# Swaps on a Minibinder for an FkbM-Domain Methyltransferase

The target is the methyltransferase FkbM domain-containing protein from Bacteria.

Target sequence: MIMATQHSILNIISPGDLVFDVGANRGSIAQEFARAGARVVCIEPQPNLAAAIRDRFSMNPHVTVVEKGVGAIRGRSSMSISSETDILSTFAEHWKVGRFKNMVWDQQIEVPITTLDDLVSEFGTPRYCKIDVEGFERDVVRGLSSKIGVISFEFTSEYIEHSMEVIEMLIRLGYRHFNVSVGDQPEFQWPEWVPYYEIVKALFLSTSPDLWGDIYAR

Starting minibinder sequence: DDDDDEDEKEELIQAVKIIKKQVEKIEKNNTDPEKQKILEIIFFILDEVFDLAANRDDDDDDDDDDDDDDDLDVAIMQLFKLLFKLLRKLR

Predicted structure:
């Protein structure tokens, strides 16, 4: 039963808060933020996914779509896309050799790249920035020069050292307290947020080869 | 709470000790000499993490803000990143 603790992610957000959804895909998670009353900026570089988000929110003036990738510096970049699924697209070659090595990576598109700093300049400082960019999280955070609200990013057991690097970057930005949600579960792992070394300890002690989820920082 | 820095130092030290104890369990079961070389490097790194954690500045009369602790935490995270890389080689 999840009634007492199941809204921990939504507890970050109040009506009118600004939320960045980096890697918004088809906008299903952005819909949760919009239902909570947030102003949502969906950042999604794939034209077909960006079009899906625009259609989903065509009658909601508080959702904006930015058809760009997010990275360390402004520019353009090539993105690999699989015709077999809409779920995976990546700038990062290491996903192609890991657990998704059997995926057909049969398309390349060139997309414009913005930074979190540029997005903050354009839209304001978000209360919450969700990052789910399939292994490009380090480059997203490299484009941020100062602490904002809560940041979250996806982690997987296959690439834990990338998660350590993101945590290090967040510490440099002034983030001191962290939490985790496992898989699709909406509950935070700790009722009180913890310092970085509790996250490190938990990841060291993990025995699950399929562990994934989101790490939160504030 | 004015004593949060000393509590945090002790919590960090205990986290490092727990990690070290886990690596000691791995070493106890290890029979591969090449993995033993990796384990020796891991223990060296864990000793460096412990030294950094134990040297955390908790002096009560220091008016400097906590910027020195930030640099220390970054150094510790860099060592933890190396540990994760080395731990993967033991698999």
């Amino acid at each position: 039963m999840i009634m007492a603790t199941q809204h921990s992610i939504l507890n970050i957000i109040s009506p009118g808060d600004l939320v960045f959804d980096v890697g918004a895909n088809r906008g299903s998670i952005a819909q949760e933020f919009a239902r909570a009353g947030a102003r949502v900026v969906c950042i999604e570089p794939q034209p077909n996914l960006a079009a899906a988000i625009r259609d989903r929110f065509s009658m909601n003036p508080h959702v904006t779509v930015v058809e760009k990738g997010v990275g360390a510096i402004r520019g353009r970049s090539s993105m690999s896309i699989s015709s077999e699924t809409d779920i995976l697209s990546t700038f990062a070659e290491h996903w192609k050799v890991g657990r998704f090595k059997n995926m057909v990576w049969d398309q390349q598109i060139e997309v414009p790249i913005t930074t979190l700093d540029d997005l903050v300049s354009e839209f304001g400082t978000p209360r919450y920035c969700k990052i789910d960019v399939e292994g490009f999280e380090r480059d997203v955070v490299r484009g941020l020069s100062s602490k904002i609200g809560v940041i979250s990013f996806e982690f997987t057991s296959e690439y834990i050292e990338h998660s350590m690097e993101v945590i290090e970057m967040l510490i440099r930005l002034g983030y001191r307290h962290f939490n985790v949600s496992v898989g699709d579960q909406p509950e935070f792992q700790w009722p009180e947020w913890v310092p970085y070394y509790e996250i490190v300890k938990a990841l060291f002690l993990s025995t699950s080869p399929d562990l994934w989820g989101d790490i939160y920082a504030r | 709470d004015d004593d949060d820095d000393e509590d945090e130092k002790e919590e960090l030290i205990q986290a490092v000790k727990i990690i070290k104890k886990q690596v000691e369990k791995i070493e106890k079961n290890n029979t591969d000499p090449e993995k033993q070389k990796i384990l020796e490097i891991i223990f060296f790194i864990l000793d460096e993490v412990f030294d950094l954690a134990a040297n955390r500045d908790d002096d009560d009369d220091d008016d400097d803000d906590d910027d020195d602790d930030d640099d220390l935490d970054v150094a510790i995270m860099q060592l933890f990143k190396l540990l994760f890389k080395l731990l993967r080689k033991l698999r």

Nothing here was tested in the laboratory: the structures and every effect on binding are computed by models.

## Q78K

The starting design is the first best design so far. What happens when Q78, on the binder's helix 3, becomes a positively charged lysine?

Prediction: the swap is predicted to be tolerated, with no real change, so Q78 stays. Binder Q78 hydrogen-bonds to target E168 and packs against it. K78 keeps the packing but also sits near target R172, and the salt bridge from binder D70 to target R176 disappears. Attraction to E168 may be offset by repulsion from R172.

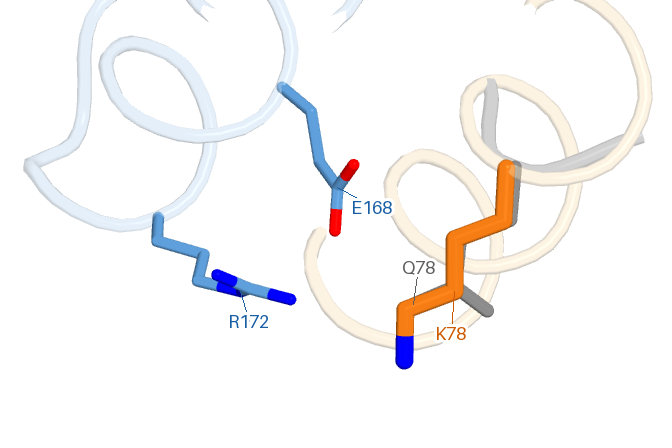
Close-up of Q78K, with the old side chain in gray, the new one in orange and target residues E168 and R172 in blue. Only one of the repeated predictions is pictured each time, with dashes for its possible hydrogen bonds; the discussion ignores those that don't recur across predictions.

## I76V

Does trimming I76, on helix 3, to the slightly smaller valine matter?

Prediction: this candidate is expected to perform about as well as the best design so far, which keeps I76. Both side chains pack on target Y196, and binder R88 additionally packs on target E161. Valine is probably still nonpolar and bulky enough to cover the tyrosine.

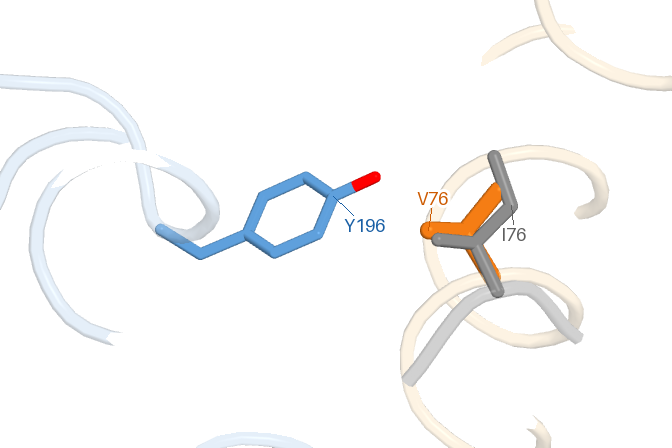
Close-up of I76V beside target residue Y196.

## E11V/L12W/F84W

Here three swaps arrive together: E11V and L12W on helix 1, and F84W on helix 3. Can the binder absorb them?

Prediction: the combination is predicted to be severely damaging and is dropped. In the best design so far, E11 hydrogen-bonds to target Y197 and packs on it, L12 packs on the same tyrosine, and F84 packs on target I160, M164, V200, L203 and F204. The model finds no reliable placement for the new side chains. Lost polarity at 11 and added bulk at 12 and 84 are all possible causes, and this candidate cannot separate them.

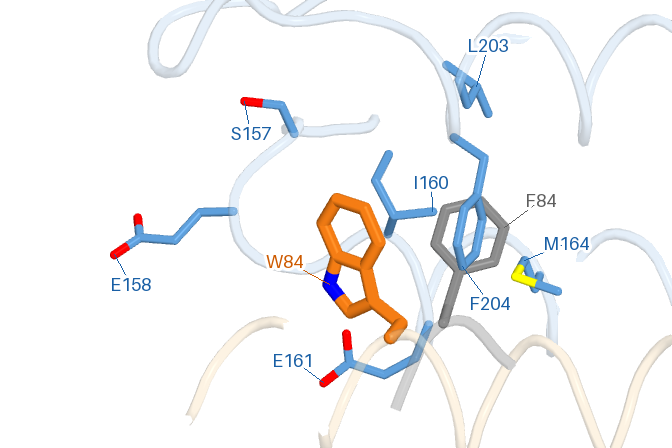
Close-up of F84W, with target residues S157, E158, I160, E161, M164, L203 and F204.

## M77S

M77 lies on helix 3. What if this long, nonpolar side chain becomes a short, polar serine?

Prediction: this single swap is predicted to be severely damaging, so M77 remains. Methionine packs on target M164, I167, E168, Y196 and V200. With serine, the model no longer settles on a trustworthy pose. The likely reason is that serine is too small and too polar to replace that nonpolar coverage.

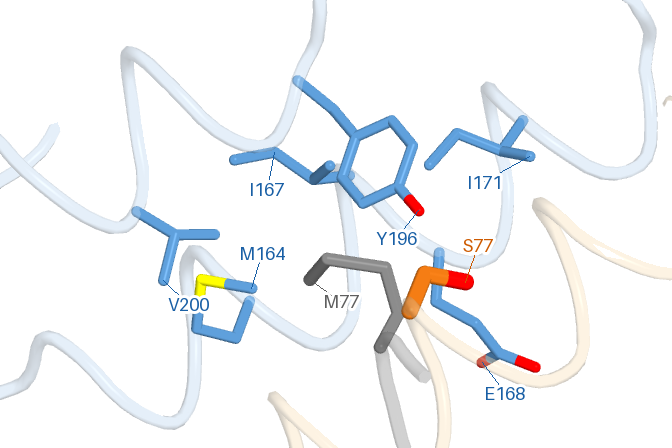
Close-up of M77S, with target residues M164, I167, E168, I171, Y196 and V200.

## R88W

Near the end of helix 3, R88 becomes tryptophan, exchanging a positive charge for a large aromatic ring. Is the charge needed?

Prediction: the exchange is predicted to be tolerated, with no clear gain or loss, and R88 is kept. R88 forms a salt bridge with target E161, while W88 makes no lasting contact with the target. Binder K85 now packs on E161, which may partly compensate.

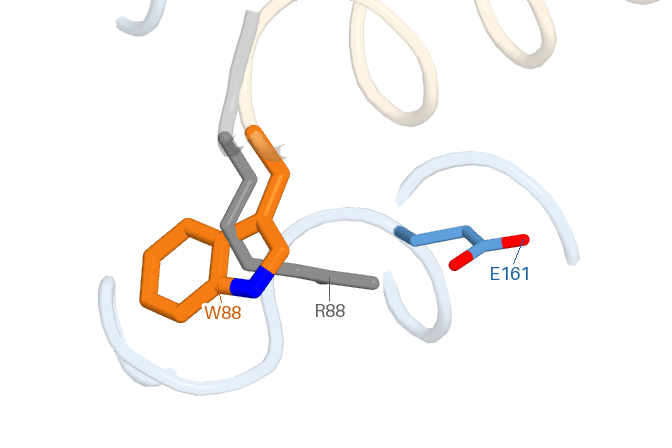
Close-up of R88W beside target residue E161.

## F80H/K81E/L83V

Three neighbors on helix 3 change at once: F80H, K81E and L83V. How does the candidate fare?

Prediction: the set is predicted to be highly damaging, and none of it is carried forward. F80 packs on target Y196 and V200. K81 packs on target M164 and E165 and forms a salt bridge with E168, whereas L83 has no steady target contact. The candidate's own pose is unreliable. K81E places a negative charge in an acidic neighborhood, a plausible cause, but the other two swaps cannot be cleared.

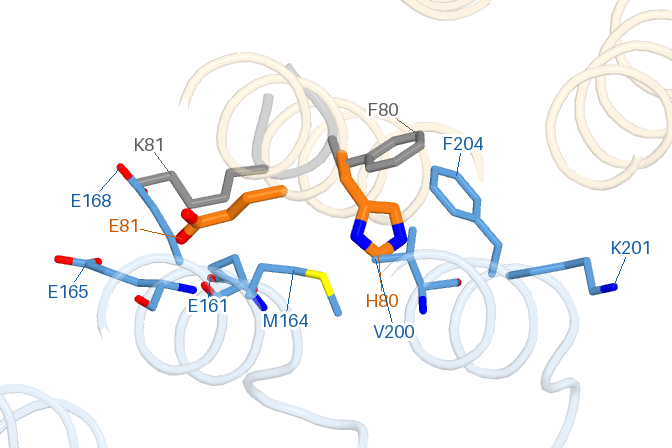
Close-up of F80H and K81E, with the variant laid onto the earlier design's pose and target residues E161, M164, E165, E168, V200, K201 and F204.

## E8Q/D73M/L83P

This candidate joins E8Q on helix 1 to D73M and L83P on helix 3. Which features of the binder are at risk?

Prediction: the trio is expected to be severely damaging, and the best design so far is unchanged. E8 reaches target Y197 through a backbone hydrogen bond, D73 hydrogen-bonds to target Y196 and packs on it, and L83 has no steady contact. No dependable interface is modelled afterward. Proline tends to disrupt helices, so L83P is a suspect, though D73M also removes a polar group.

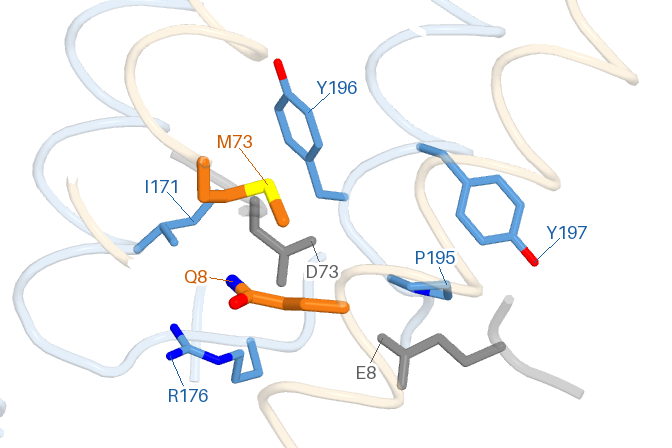
Close-up of D73M and E8Q, with target residues I171, R176, P195, Y196 and Y197.

## E8D/D70L/D73N

E8D shortens an acid on helix 1, while D70L and D73N each remove a negative charge from helix 3. Do these changes upset the binder?

Prediction: together they are predicted to be tolerated, leaving the ranking essentially level and the earlier residues in place. D8 keeps the backbone hydrogen bond to target Y197, and N73 keeps both the hydrogen bond and the packing on target Y196. L70 gives up the salt bridge with target R176 but packs on target I171 and R172. That nonpolar contact may make up for the lost charge pairing.

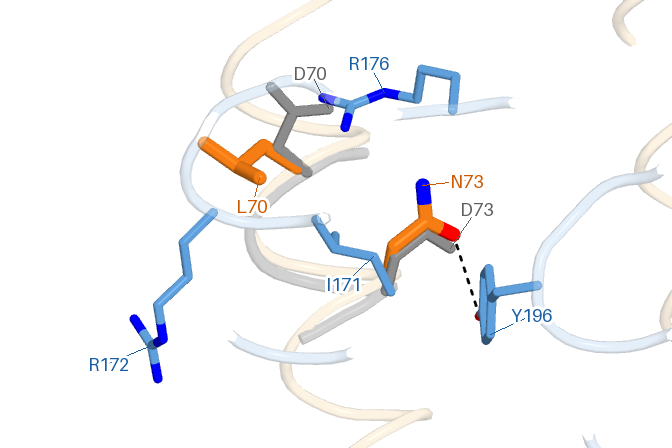
Close-up of D73N and D70L, with target residues I171, R172, R176 and Y196.

## V74T/F80W/K81H

All three of these swaps, V74T, F80W and K81H, fall on helix 3. Can it accept them together?

Prediction: the combination is predicted to be strongly damaging and is set aside. V74 packs on target E168 and R172, F80 on target Y196 and V200, and K81 on target M164 and E165, with a salt bridge to E168. The new arrangement cannot be modelled with confidence. Weaker positive charge at 81 could contribute, but so could greater polarity at 74 or extra bulk at 80.

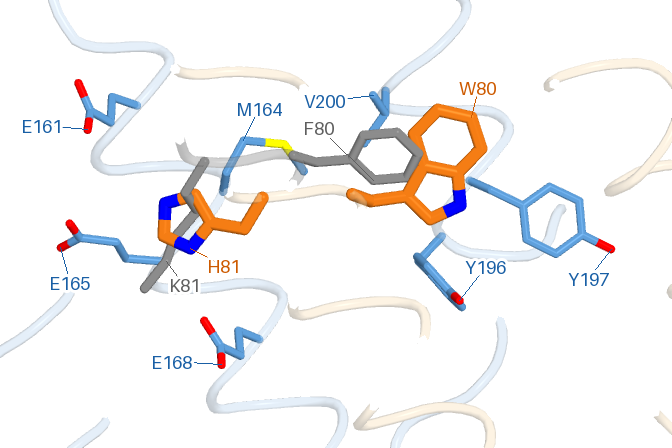
Close-up of K81H and F80W, with target residues E161, M164, E165, E168, Y196, Y197 and V200.

## E8Q/I76V/F84Y

E8Q on helix 1 is combined with I76V and F84Y on helix 3. Does adding a hydroxyl group to the ring at 84 cause trouble?

Prediction: the candidate is predicted to be tolerated, about level with the best design so far, which stays as it was. Q8 retains the backbone hydrogen bond to target Y197, and V76 still packs on target Y196. Y84 keeps target I160, M164 and F204, loses V200 and L203, and gains E161. Keeping an aromatic ring at 84 probably preserves much of the packing.

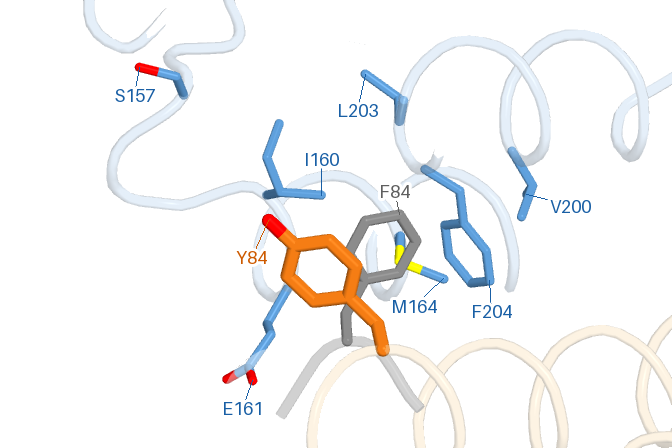
Close-up of F84Y, with target residues S157, I160, E161, M164, V200, L203 and F204.

## I19M

On helix 1, I19 becomes methionine: still nonpolar, but longer and unbranched. Does the shape matter?

Prediction: this swap is predicted to be advantageous, a plain improvement, and M19 is carried forward. I19 packs on target F204; M19 packs on both F204 and K201. The longer side chain likely covers more of the surface.

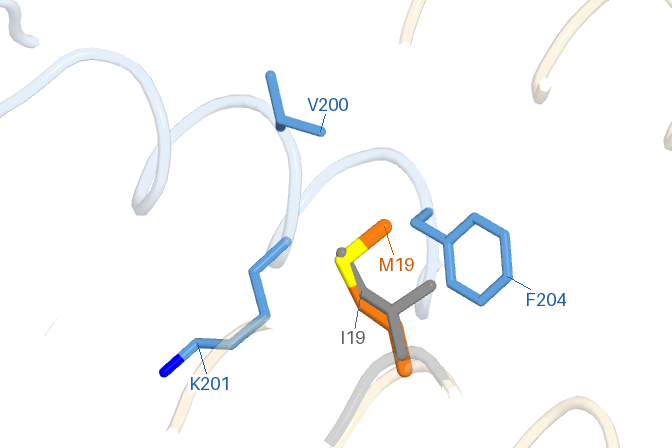
Close-up of I19M, with target residues V200, K201 and F204.

## F84L

With M19 in place, F84 on helix 3 becomes leucine. Is a nonpolar side chain enough without the ring?

Prediction: the swap is predicted to be damaging, a clear step down, so F84 stays. L84 still packs on target M164, L203 and F204 but loses I160 and V200. Binder F80 gains packing on target Y197, and the R91 side chain gains a hydrogen bond to the backbone of target S206, yet neither appears to compensate. Leucine probably fills the space less fully than phenylalanine.

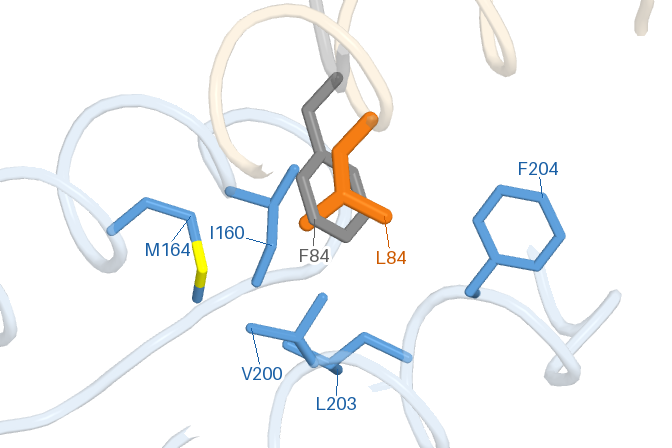
Close-up of F84L, with target residues I160, M164, V200, L203 and F204.

## D70L/V74L/Q78K

Three helix 3 positions change together: D70L, V74L and Q78K. What does this more nonpolar stretch, with its added lysine, do?

Prediction: the set is predicted to be advantageous, again a plain gain, and all three swaps join M19 in the best design so far. L70 trades the salt bridge with target R176 for packing on I171. L74 packs on I171 and R172, no longer on E168. K78 has only slight contact with E168, while binder K81 now packs there. Larger nonpolar side chains near I171 may explain the gain, but the swaps' shares remain unseparated.

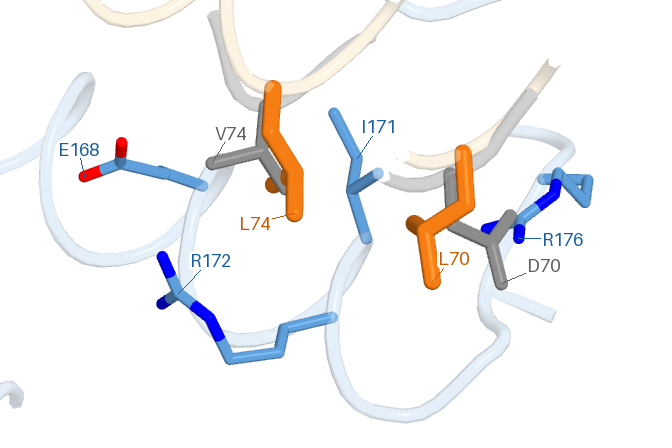
Close-up of V74L and D70L, with target residues E168, I171, R172 and R176.

## E11A/I76Q/K78R

E11A on helix 1 comes with I76Q and K78R on helix 3. Does the improved binder have room for them?

Prediction: the trio is predicted to be damaging, plainly though not drastically, and is not kept. A11 still packs on target Y197 but loses the hydrogen bond. Q76 still packs on target Y196, and R78, like K78, makes only slight contact with E168. Binder R56 gains a hydrogen bond to Y196, while K81 loses its packing on E168. The missing polar group at 11 may matter, but the cause is not isolated.

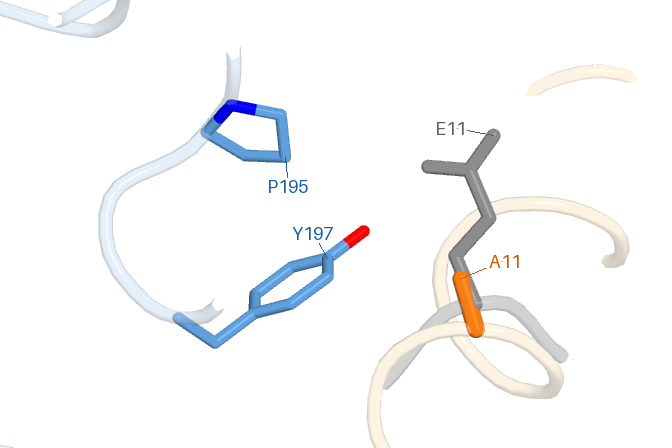
Close-up of E11A, with target residues P195 and Y197.

## E8D/K37A/R88K

This candidate has one swap on each helix: E8D on helix 1, K37A on helix 2 and R88K on helix 3. Is anything essential altered?

Prediction: the changes are predicted to be tolerated, with no meaningful shift, and the best design so far is retained. D8 keeps its backbone hydrogen bond to target Y197, and position 37 has no steady target contact either way. K88 preserves the salt bridge with target E161, packs on it, and adds a side-chain hydrogen bond to the backbone of E158. Retaining the positive charge probably keeps this site working.

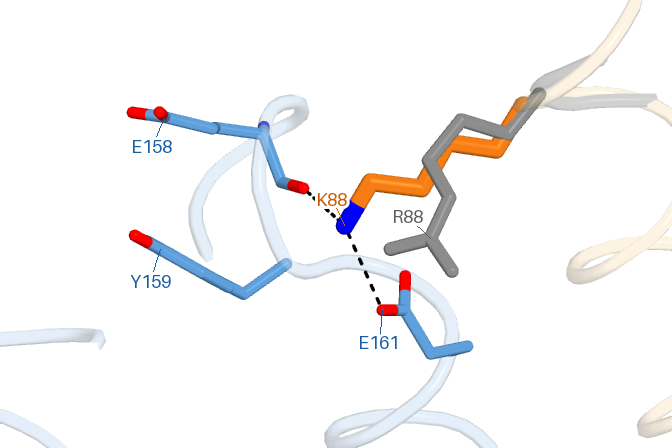
Close-up of R88K, with target residues E158, Y159 and E161.

## Q22E

Finally, Q22 on helix 1 becomes glutamate, similar in size but negatively charged. Does the charge register?

Prediction: the swap is predicted to be tolerated, neither helping nor hurting noticeably, so Q22 stays. Both side chains pack on target F204 and L205. Their similar size probably explains the unchanged contacts.

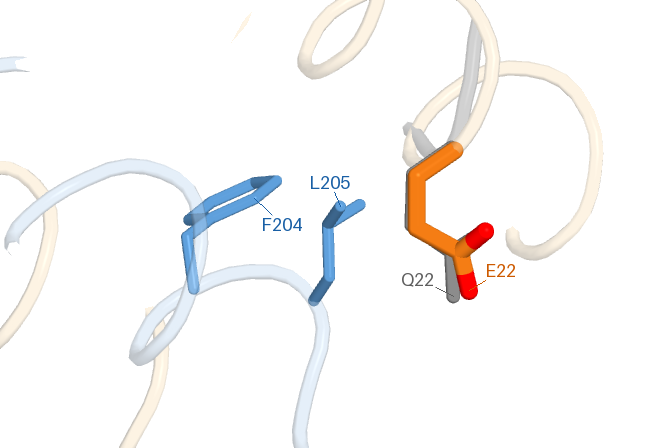
Close-up of Q22E, with target residues F204 and L205.

## The final design

The overall best carries I19M, D70L, V74L and Q78K. It is predicted to bind far better than the starting design, with a confidently modelled interface.

Final minibinder sequence: DDDDDEDEKEELIQAVKIMKKQVEKIEKNNTDPEKQKILEIIFFILDEVFDLAANRDDDDDDDDDDDDDLDLDLAIMKLFKLLFKLLRKLR

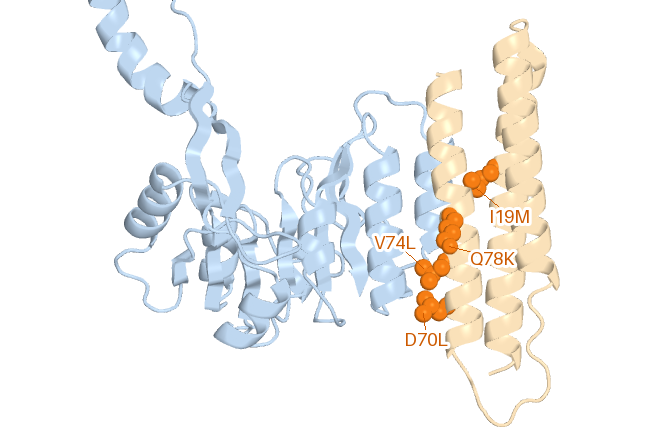
The whole final complex, with the target in pale blue, the binder in pale orange and the side chains that differ from the start as orange spheres.

## What this target wants from a binder

The predictions favor two helices with a nonpolar core and selected polar contacts. On helix 3, M77 and F84 cover the patch around target M164, V200 and F204. Position 77 needs a long nonpolar side chain; serine fails there on its own. Position 84 favors phenylalanine: leucine alone is worse, tyrosine is tolerated in a combination, and tryptophan appears only in a failed one.

On helix 1, methionine at 19 is favored over isoleucine beside target K201 and F204. Leucines at 70 and 74 suit the area near target I171, though their benefit is established only together with Q78K.

Target E161, E165 and E168 make positive charge sensible nearby. Keeping K81 is prudent, since both replacements, glutamate and histidine, occur in failed combinations. The charge at 88 seems less critical, because even tryptophan is tolerated. Around target Y196 and Y197, E11 and D73 supply hydrogen bonds; asparagine also serves at 73, while losing the polar group at either position appears only in poorer combinations. Position 8 bonds through its backbone, which fits its tolerance of aspartate and, in one combination, glutamine.

Avoid shrinking M77 or F84. Be cautious about a negative charge at 81, proline within helix 3 and several simultaneous changes to contact residues, whose individual effects remain unresolved.